# A minibinder against a carboxymuconolactone decarboxylase family protein

The starting design is a helical minibinder of 71 residues that lays its first two helices against a carboxymuconolactone decarboxylase family protein from an unclassified Mesorhizobium. All structures and binding effects described here are inferred by computation, not observed.

Target sequence: MSGPTTAATGRVSSRRRFIEAAFIAASSFAISRSGQAMASETHEDRFSRGLEMLRRIGGENFDGPINALAETSADLSRFTVEYPYGDVLSRPGLDLPLRQLCTVSMLLADGSAQPQLKFHIAGFLNAGGTPEAIVELLFVSVAVLG

Starting design: SLKELIISAFEVLLDRAGKDPEFAERVKKIIDDLPGSKLADIYEKVVLKNDSEDPKVIEIYRKIAEKIASQ

Structure prediction before any mutation:
């Protein structure tokens, strides 16, 4: 009878997870105060950064897909915010517009669904990319893929 | 696929152009400045088989067709 097996996310399951998270956070803070300055980010830091990145790319309706995913699985929704957006797209070694353009190119080559492709093309523009660069991508795509 | 990329890119550009007049001017300039032969390839591969009902997309593709015909 673990909380994860309670499909309806009963109050007992949610309350237990909240209490466990609070205890872990308090214990981690007390134990790893100096270690955290040297070792790693918290899950809250990754999530906050991922959400900010998602707002930058997604504009007005940035959270619709992750809210819909959360109805299926809160963990999958959280992982989607933390990893691709918090950990990968937020890295400093490549400008965000360039990361978005790379993402568009890979989605095209892999044959991804139209909504994801449109989301990241718009994300490129939202990140400061130009319409001229999108057209240049089309020229490259015709030469390489066509 | 390349067709999906081209359609998606123009749909995003046209949607934003409909909401932002300065952006619309950039898109108009892009279309006016495209090379005729490369644009003809894009047009033939994508536009002639695209059944879009969006008036702004139709207008953009009509301008492309006119440019090609004038060559």
């Amino acid at each position: 009878m673990s909380g994860p097996t309670t499909a309806a996310t009963g109050r007992v399951s949610s309350r237990r997870r909240f209490i466990e998270a609070a205890f872990i956070a308090a214990s981690s803070f007390a134990i790893s105060r100096s270690g955290q300055a040297m070792a790693s980010e918290t899950h809250e830091d990754r999530f906050s950064r991922g959400l900010e990145m998602l707002r930058r790319i997604g504009g007005e309706n940035f959270d619709g897909p992750i809210n819909a995913l959360a109805e299926t699985s809160a963990d999958l929704s959280r992982f989607t915010v933390e990893y691709p957006y918090g950990d990968v797209l937020s890295r400093p070694g490549l400008d965000l517009p360039l990361r978005q353009l790379c993402t568009v190119s890979m989605l095209l080559a892999d044959g991804s669904a139209q909504p994801q492709l449109k989301f990241h093309i718009a994300g490129f523009l939202n990140a400061g990319g130009t319409p001229e660069a999108i057209v240049e991508l089309l020229f490259v795509s015709v030469a390489v893929l066509g | 696929s390349l067709k999906e990329l081209i359609i998606s890119a123009f749909e995003v550009l046209l949607d934003r152009a409909g909401k932002d007049p300065e952006f619309a001017e950039r898109v108009k300039k892009i279309i006016d400045d495209l090379p005729g032969s490369k644009l003809a390839d894009i047009y033939e591969k994508v536009v002639l088989k695209n059944d879009s009902e969006d008036p702004k997309v139709i207008e953009i593709y009509r301008k492309i067709a006119e440019k090609i015909a004038s060559q």

The binder's first helix covers a largely hydrophobic, helical surface. Its L5 lies against target L108, L117 and L138, while I6, A9 and F10 gather around L138, and V12 meets K118, I121 and A122. Binder S8 and R16 hydrogen-bond to target Q114 and N126 respectively, and E11 forms a salt bridge with K118. From the second helix, F23, R26 and I30 surround target P131, R26 pairs with E132, and L34 and P35 rest on F139.

Each candidate carries replacements in the parent, the best design so far, and is compared with it. Replacements always refer to binder residues.

Candidate 1. With L5Q and R16N, predicted affinity decreases. Q5 gains hydrogen bonds to target Q114 and the backbone of L107, but gives up the leucine's contacts with L108 and L138. The shorter N16 loses the bond to target N126 and only grazes L125. The new polar bonds probably fail to repay the lost hydrophobic contact, though either replacement could be responsible.

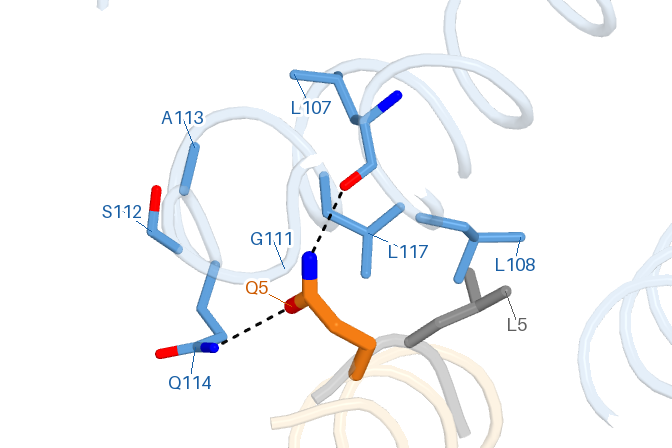
L5Q near target L107, L108, Q114 and L117, with the old side chain in gray, the new one in orange and target residues in blue. Throughout, dashed lines are the polar contacts of just the one model drawn; the discussion ignores those that don't recur across predictions.

Candidate 2. R26K, S37K and K45E together are predicted to weaken binding. K26 still touches target P131, but the salt bridge to E132 disappears, so keeping the positive charge does not ensure the pairing. Positions 37 and 45 have no lasting hold on the target before or after. The lost bridge is a plausible cause, although it is not tested alone here.

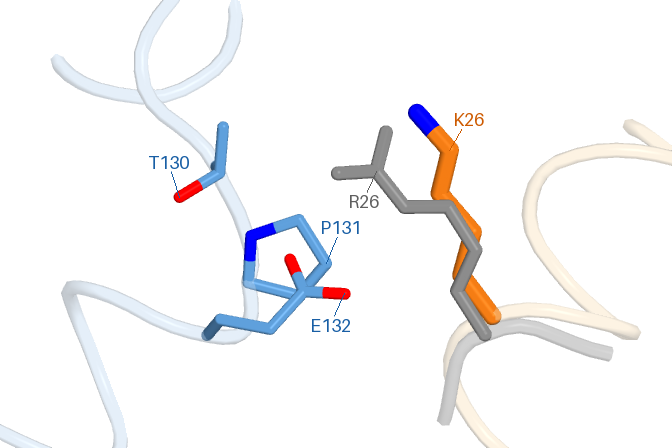
R26K beside target T130, P131 and E132.

Candidate 3. E4I and I30M leave predicted affinity essentially unchanged, and the parent stays. I4 rests against target Q114, which the glutamate only brushed. M30 covers P131, E132 and V135 just as isoleucine does, suggesting that this patch accepts another hydrophobic side chain of similar size.

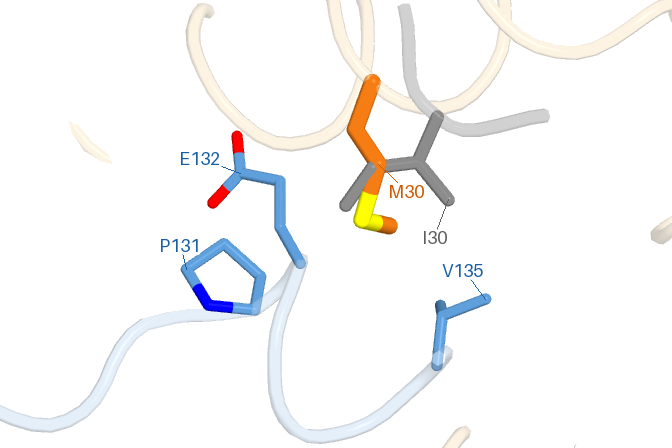
I30M with target P131, E132 and V135.

Candidate 4. When I30M is paired with F10L, the modelled interface deteriorates. M30 again keeps the isoleucine's partners. The smaller L10, however, no longer reaches target L138, and binder I6 loses that contact too. Since I30M appears tolerated in candidate 3, suspicion falls on the removal of the aromatic ring.

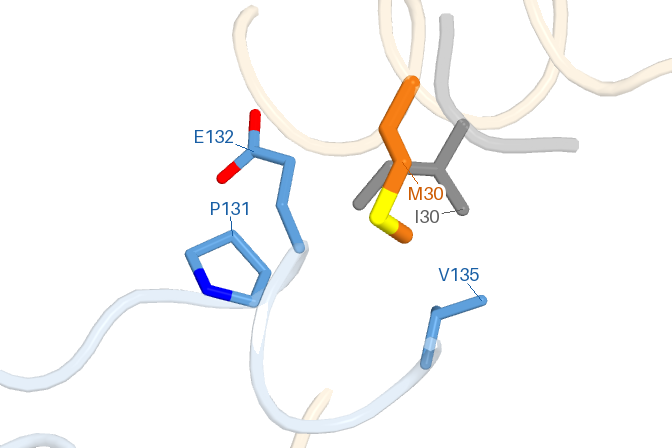
I30M facing target P131, E132 and V135.

Candidate 5. The combination of L5F, V12A and L34F is predicted to bind worse. F5 keeps the leucine's partners and adds target V104, I121 and L137, while F34 remains on F139. A12 only skims I121 and L125, where valine sat firmly against K118, I121 and A122. Poorer filling at position 12 may outweigh the wider reach of F5, but their effects cannot be separated.

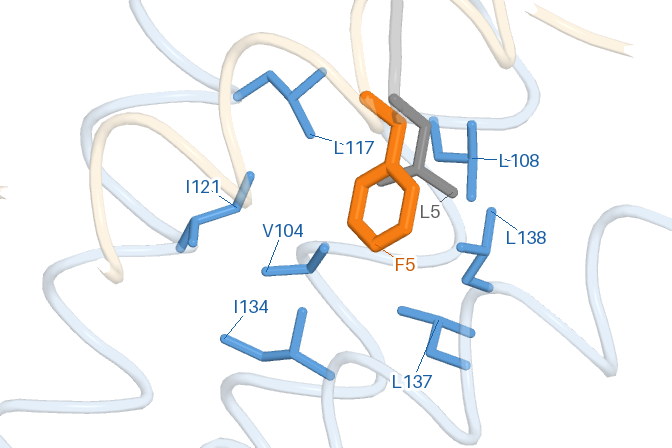
L5F among target V104, L108, L117, I121, L137 and L138.

Candidate 6. S1T alone lowers predicted affinity. The terminal serine makes glancing contact with target L108 and G111, and threonine makes none that persists. So small a difference in contacts does not explain the result.

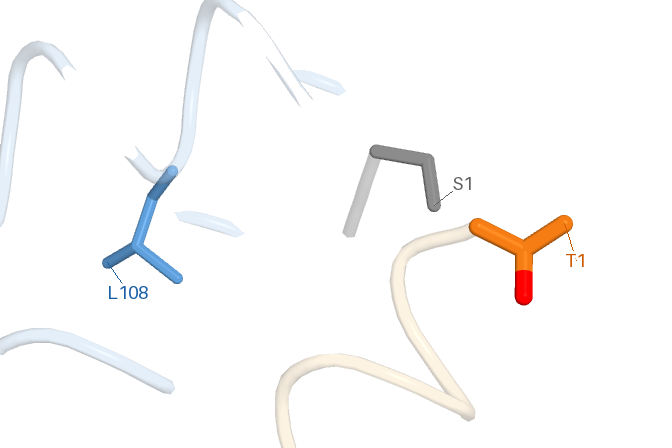
S1T near target L108.

Candidate 7. With R26H, predicted affinity is lower. Histidine stays against target P131, but it is shorter than arginine and usually uncharged, and the salt bridge to E132 is lost. Binder I6 also parts from L138. Read alongside candidate 2, this single replacement suggests that arginine's reach and charged guanidinium group both matter here.

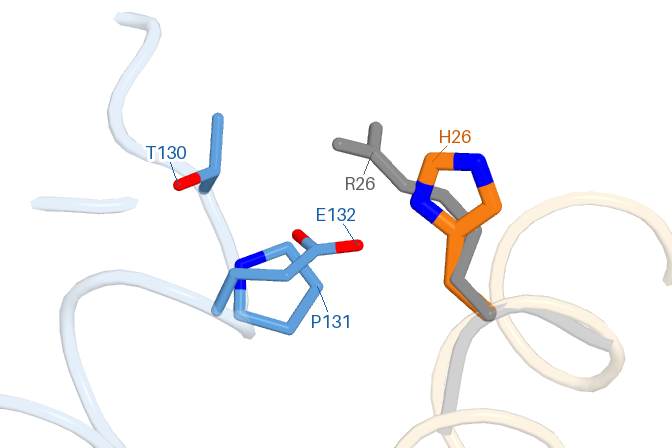
R26H next to target T130, P131 and E132.

Candidate 8. S1Y, R16V and K38R cause a large decrease in predicted affinity. The candidate cannot be placed reliably on the target, so its new contacts are unknown. In the parent, R16 lies along target L125 and bonds to N126, and K38 touches F139. Valine is short and a poorer helix former than arginine, which may contribute.

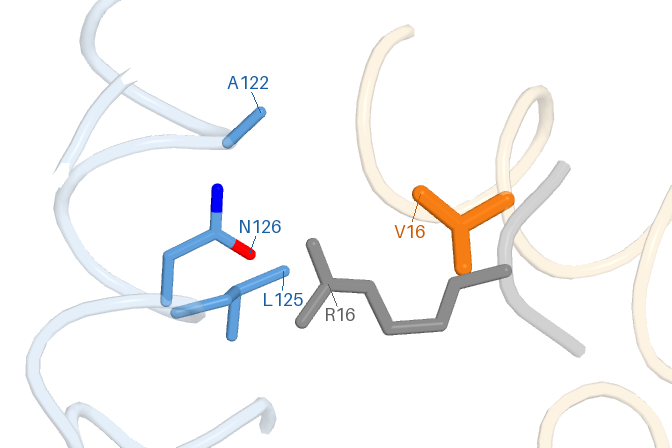
R16V laid onto the parent's pose, with target A122, L125 and N126.

Candidate 9. The modelled interface deteriorates with A9S, E11L and L34Q. S9 keeps the contact with target L138, and Q34 stays on F139, though it brings a polar amide to an aromatic surface. L11 cannot form the salt bridge with K118 and finds no other partner. That missing charge pair is the most visible loss, but Q34 may share the cost.

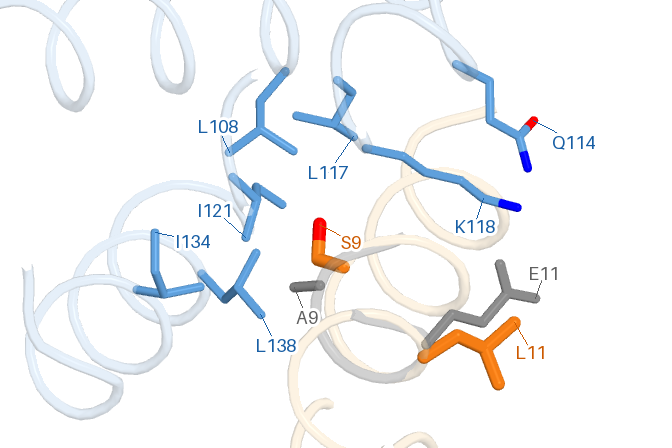
A9S and E11L with target L117, K118, I121 and L138.

Candidate 10. S1I and S16 in place of R16 (R16S) are predicted to weaken binding greatly, and no dependable bound arrangement emerges. Serine is probably too short to cover target L125 as arginine does. Position 1 changes too, however, and candidate 6 shows that it can matter by itself.

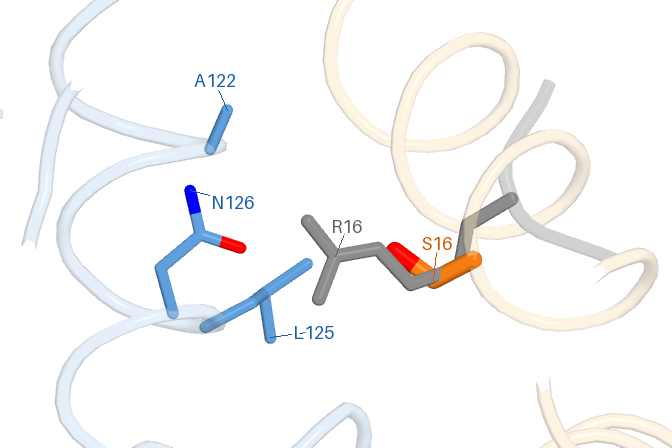
R16S near target A122, L125 and N126.

Candidate 11. With L14F, predicted affinity increases, and this candidate becomes the parent. Neither leucine nor phenylalanine at this first-helix position holds a contact with the target. The gain appears in the fourth helix, where binder I68 now meets target L138 and F139. The larger ring may adjust how the binder's helices fit together, bringing I68 onto this hydrophobic patch.

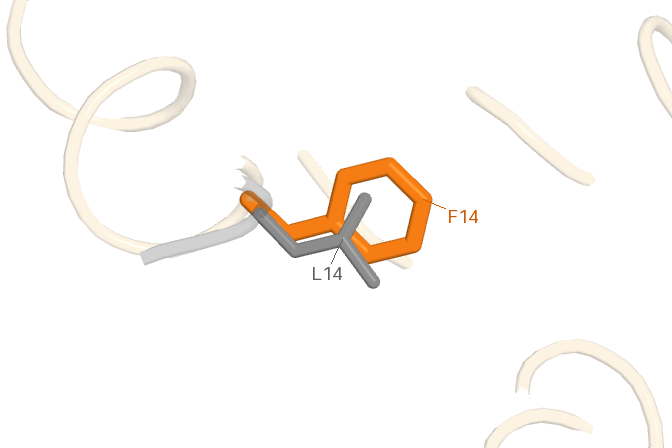
L14F, with no target residue close enough to be drawn.

Candidate 12. A9S with P35F is predicted to bind better, and both are carried forward. S9 touches target L138 as alanine does. Position 35 is already clear of the target in this parent and remains so, while binder R26 settles more closely against E132. Removing proline might steady the second helix, but the contacts do not settle the cause. A9S also occurs in candidate 9, so it cannot be called favorable in itself.

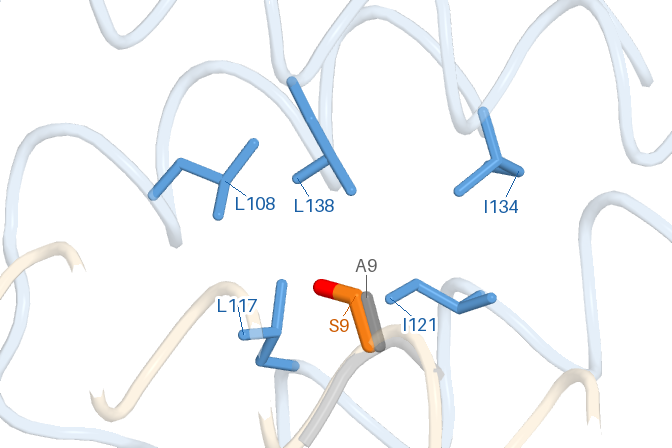
A9S among target L108, L117, I121, I134 and L138.

Candidate 13. R16M, S37E and K49E improve the modelled interface, and all three pass into the new parent. M16 keeps the contact with target L125 but drops the hydrogen bond to N126. Positions 37 and 49 stay off the target. Binder L34 leaves F139, and R26 loses its close fit against E132 while retaining the salt bridge. A long, flexible nonpolar chain plausibly suits L125, though the added negative charges may also contribute.

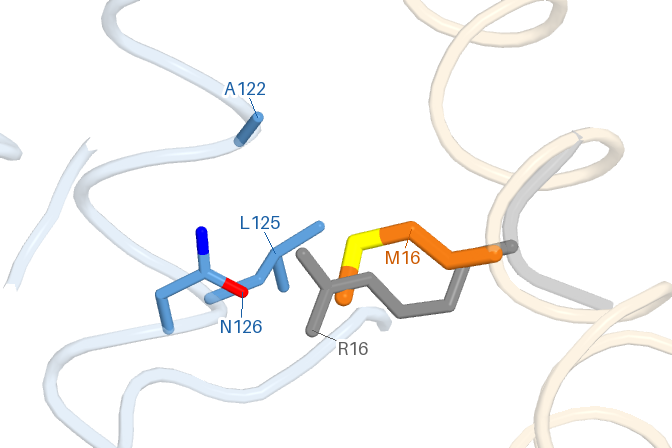
R16M beside target A122, L125 and N126.

Candidate 14. With S8A, S9I and E37S, predicted affinity is far lower. A8 lacks the hydroxyl that bonds to target Q114, and touches L117 instead of K118. The bulkier I9 reaches I134 as well as L138, while S37 remains out of contact. Binder L2, L5 and F10 lose contact with target S141, Q114 and V135 respectively. This pattern suggests that a branched side chain at position 9 nudges the helix out of place, although the lost hydrogen bond could matter as much.

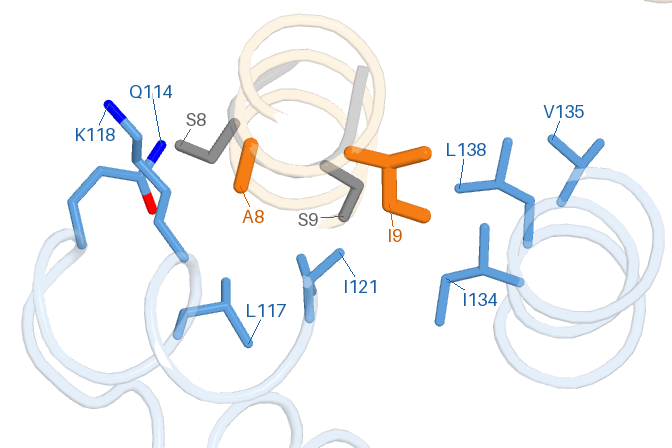
S9I and S8A with target Q114, L117, K118, I134 and L138.

Candidate 15. The modelled interface deteriorates sharply with M16D, R26Q and I30R, leaving no trustworthy picture of the complex. Judging from the parent, D16 would put a short, charged group beside target L125, Q26 would forfeit the salt bridge with E132, and R30 would bring charge onto P131 and V135. Any of these mismatches could be costly.

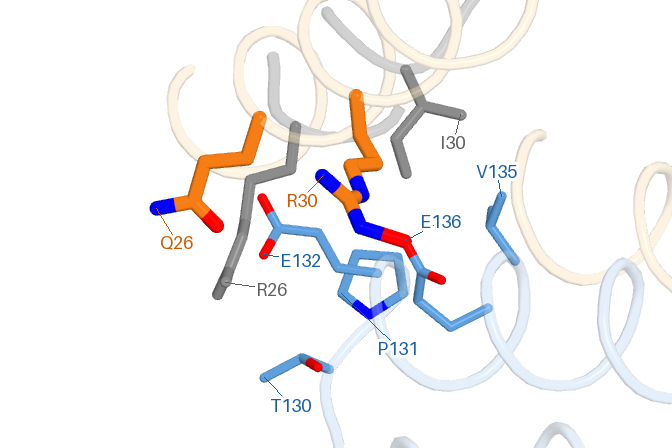
I30R and R26Q near target T130, P131, E132 and V135.

Candidate 16. L5I and V12W are predicted to bind much worse, with no reliable placement on the target. In the parent, L5 fits among target L108, G111, Q114 and L117, and V12 sits against K118, I121 and A122. Tryptophan is probably too large for the latter site, and isoleucine's branching near the backbone may also disturb the former.

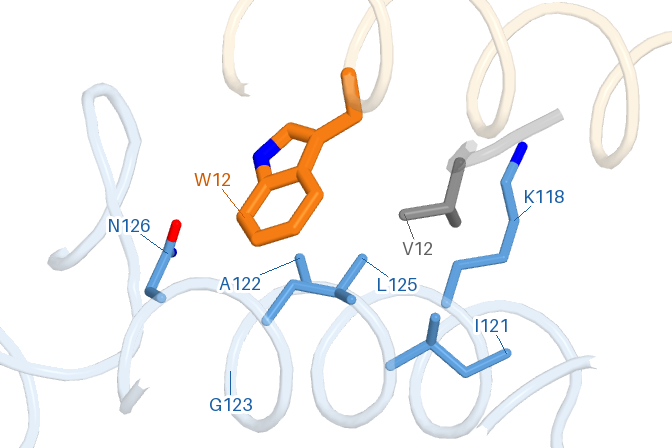
V12W laid onto the parent's pose, with target K118, I121, A122 and L125.

The best design overall is candidate 13, which carries A9S, L14F, R16M, P35F, S37E and K49E. Its interface is modelled with confidence, and its predicted affinity is far higher than that of the starting design.

Final design: SLKELIISSFEVLFDMAGKDPEFAERVKKIIDDLFGEKLADIYEKVVLENDSEDPKVIEIYRKIAEKIASQ

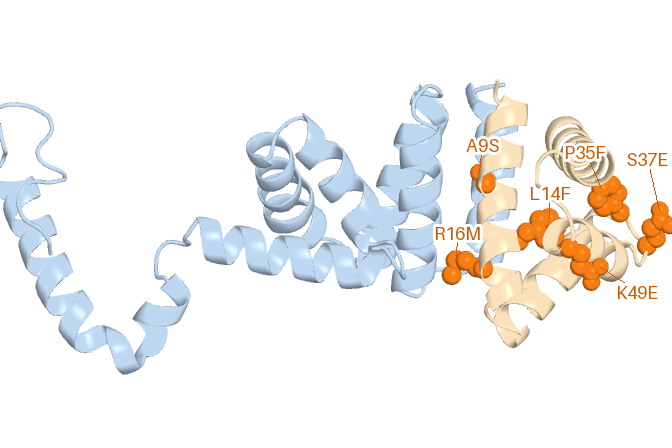
The whole final complex, with the target in pale blue, the binder in pale orange and side chains that differ from the start as orange spheres.

The predictions favor a binder that covers this target's hydrophobic surface with side chains of well-matched size. Leucine at binder position 5 serves target L108 and L117, and I6, F10 and I68 attend L138, with I68 also reaching F139. Position 9 appears to need a small residue, alanine or serine, and position 12 a medium one such as valine. Position 16 seems to need a long chain over target L125, with the bond to N126 dispensable. Around target P131, the favored arrangement has L13, F23 and isoleucine or methionine at position 30.

The predictions also favor keeping binder S8 with target Q114, E11 with K118, and R26 with E132, and leaving S1 in place. They argue against short side chains at position 16, bulk at 9 or 12, and polar groups in place of hydrophobic contacts, although these lessons come from combined replacements. Finally, positions away from the interface deserve attention: phenylalanine at 14 improves predicted binding without itself holding the target.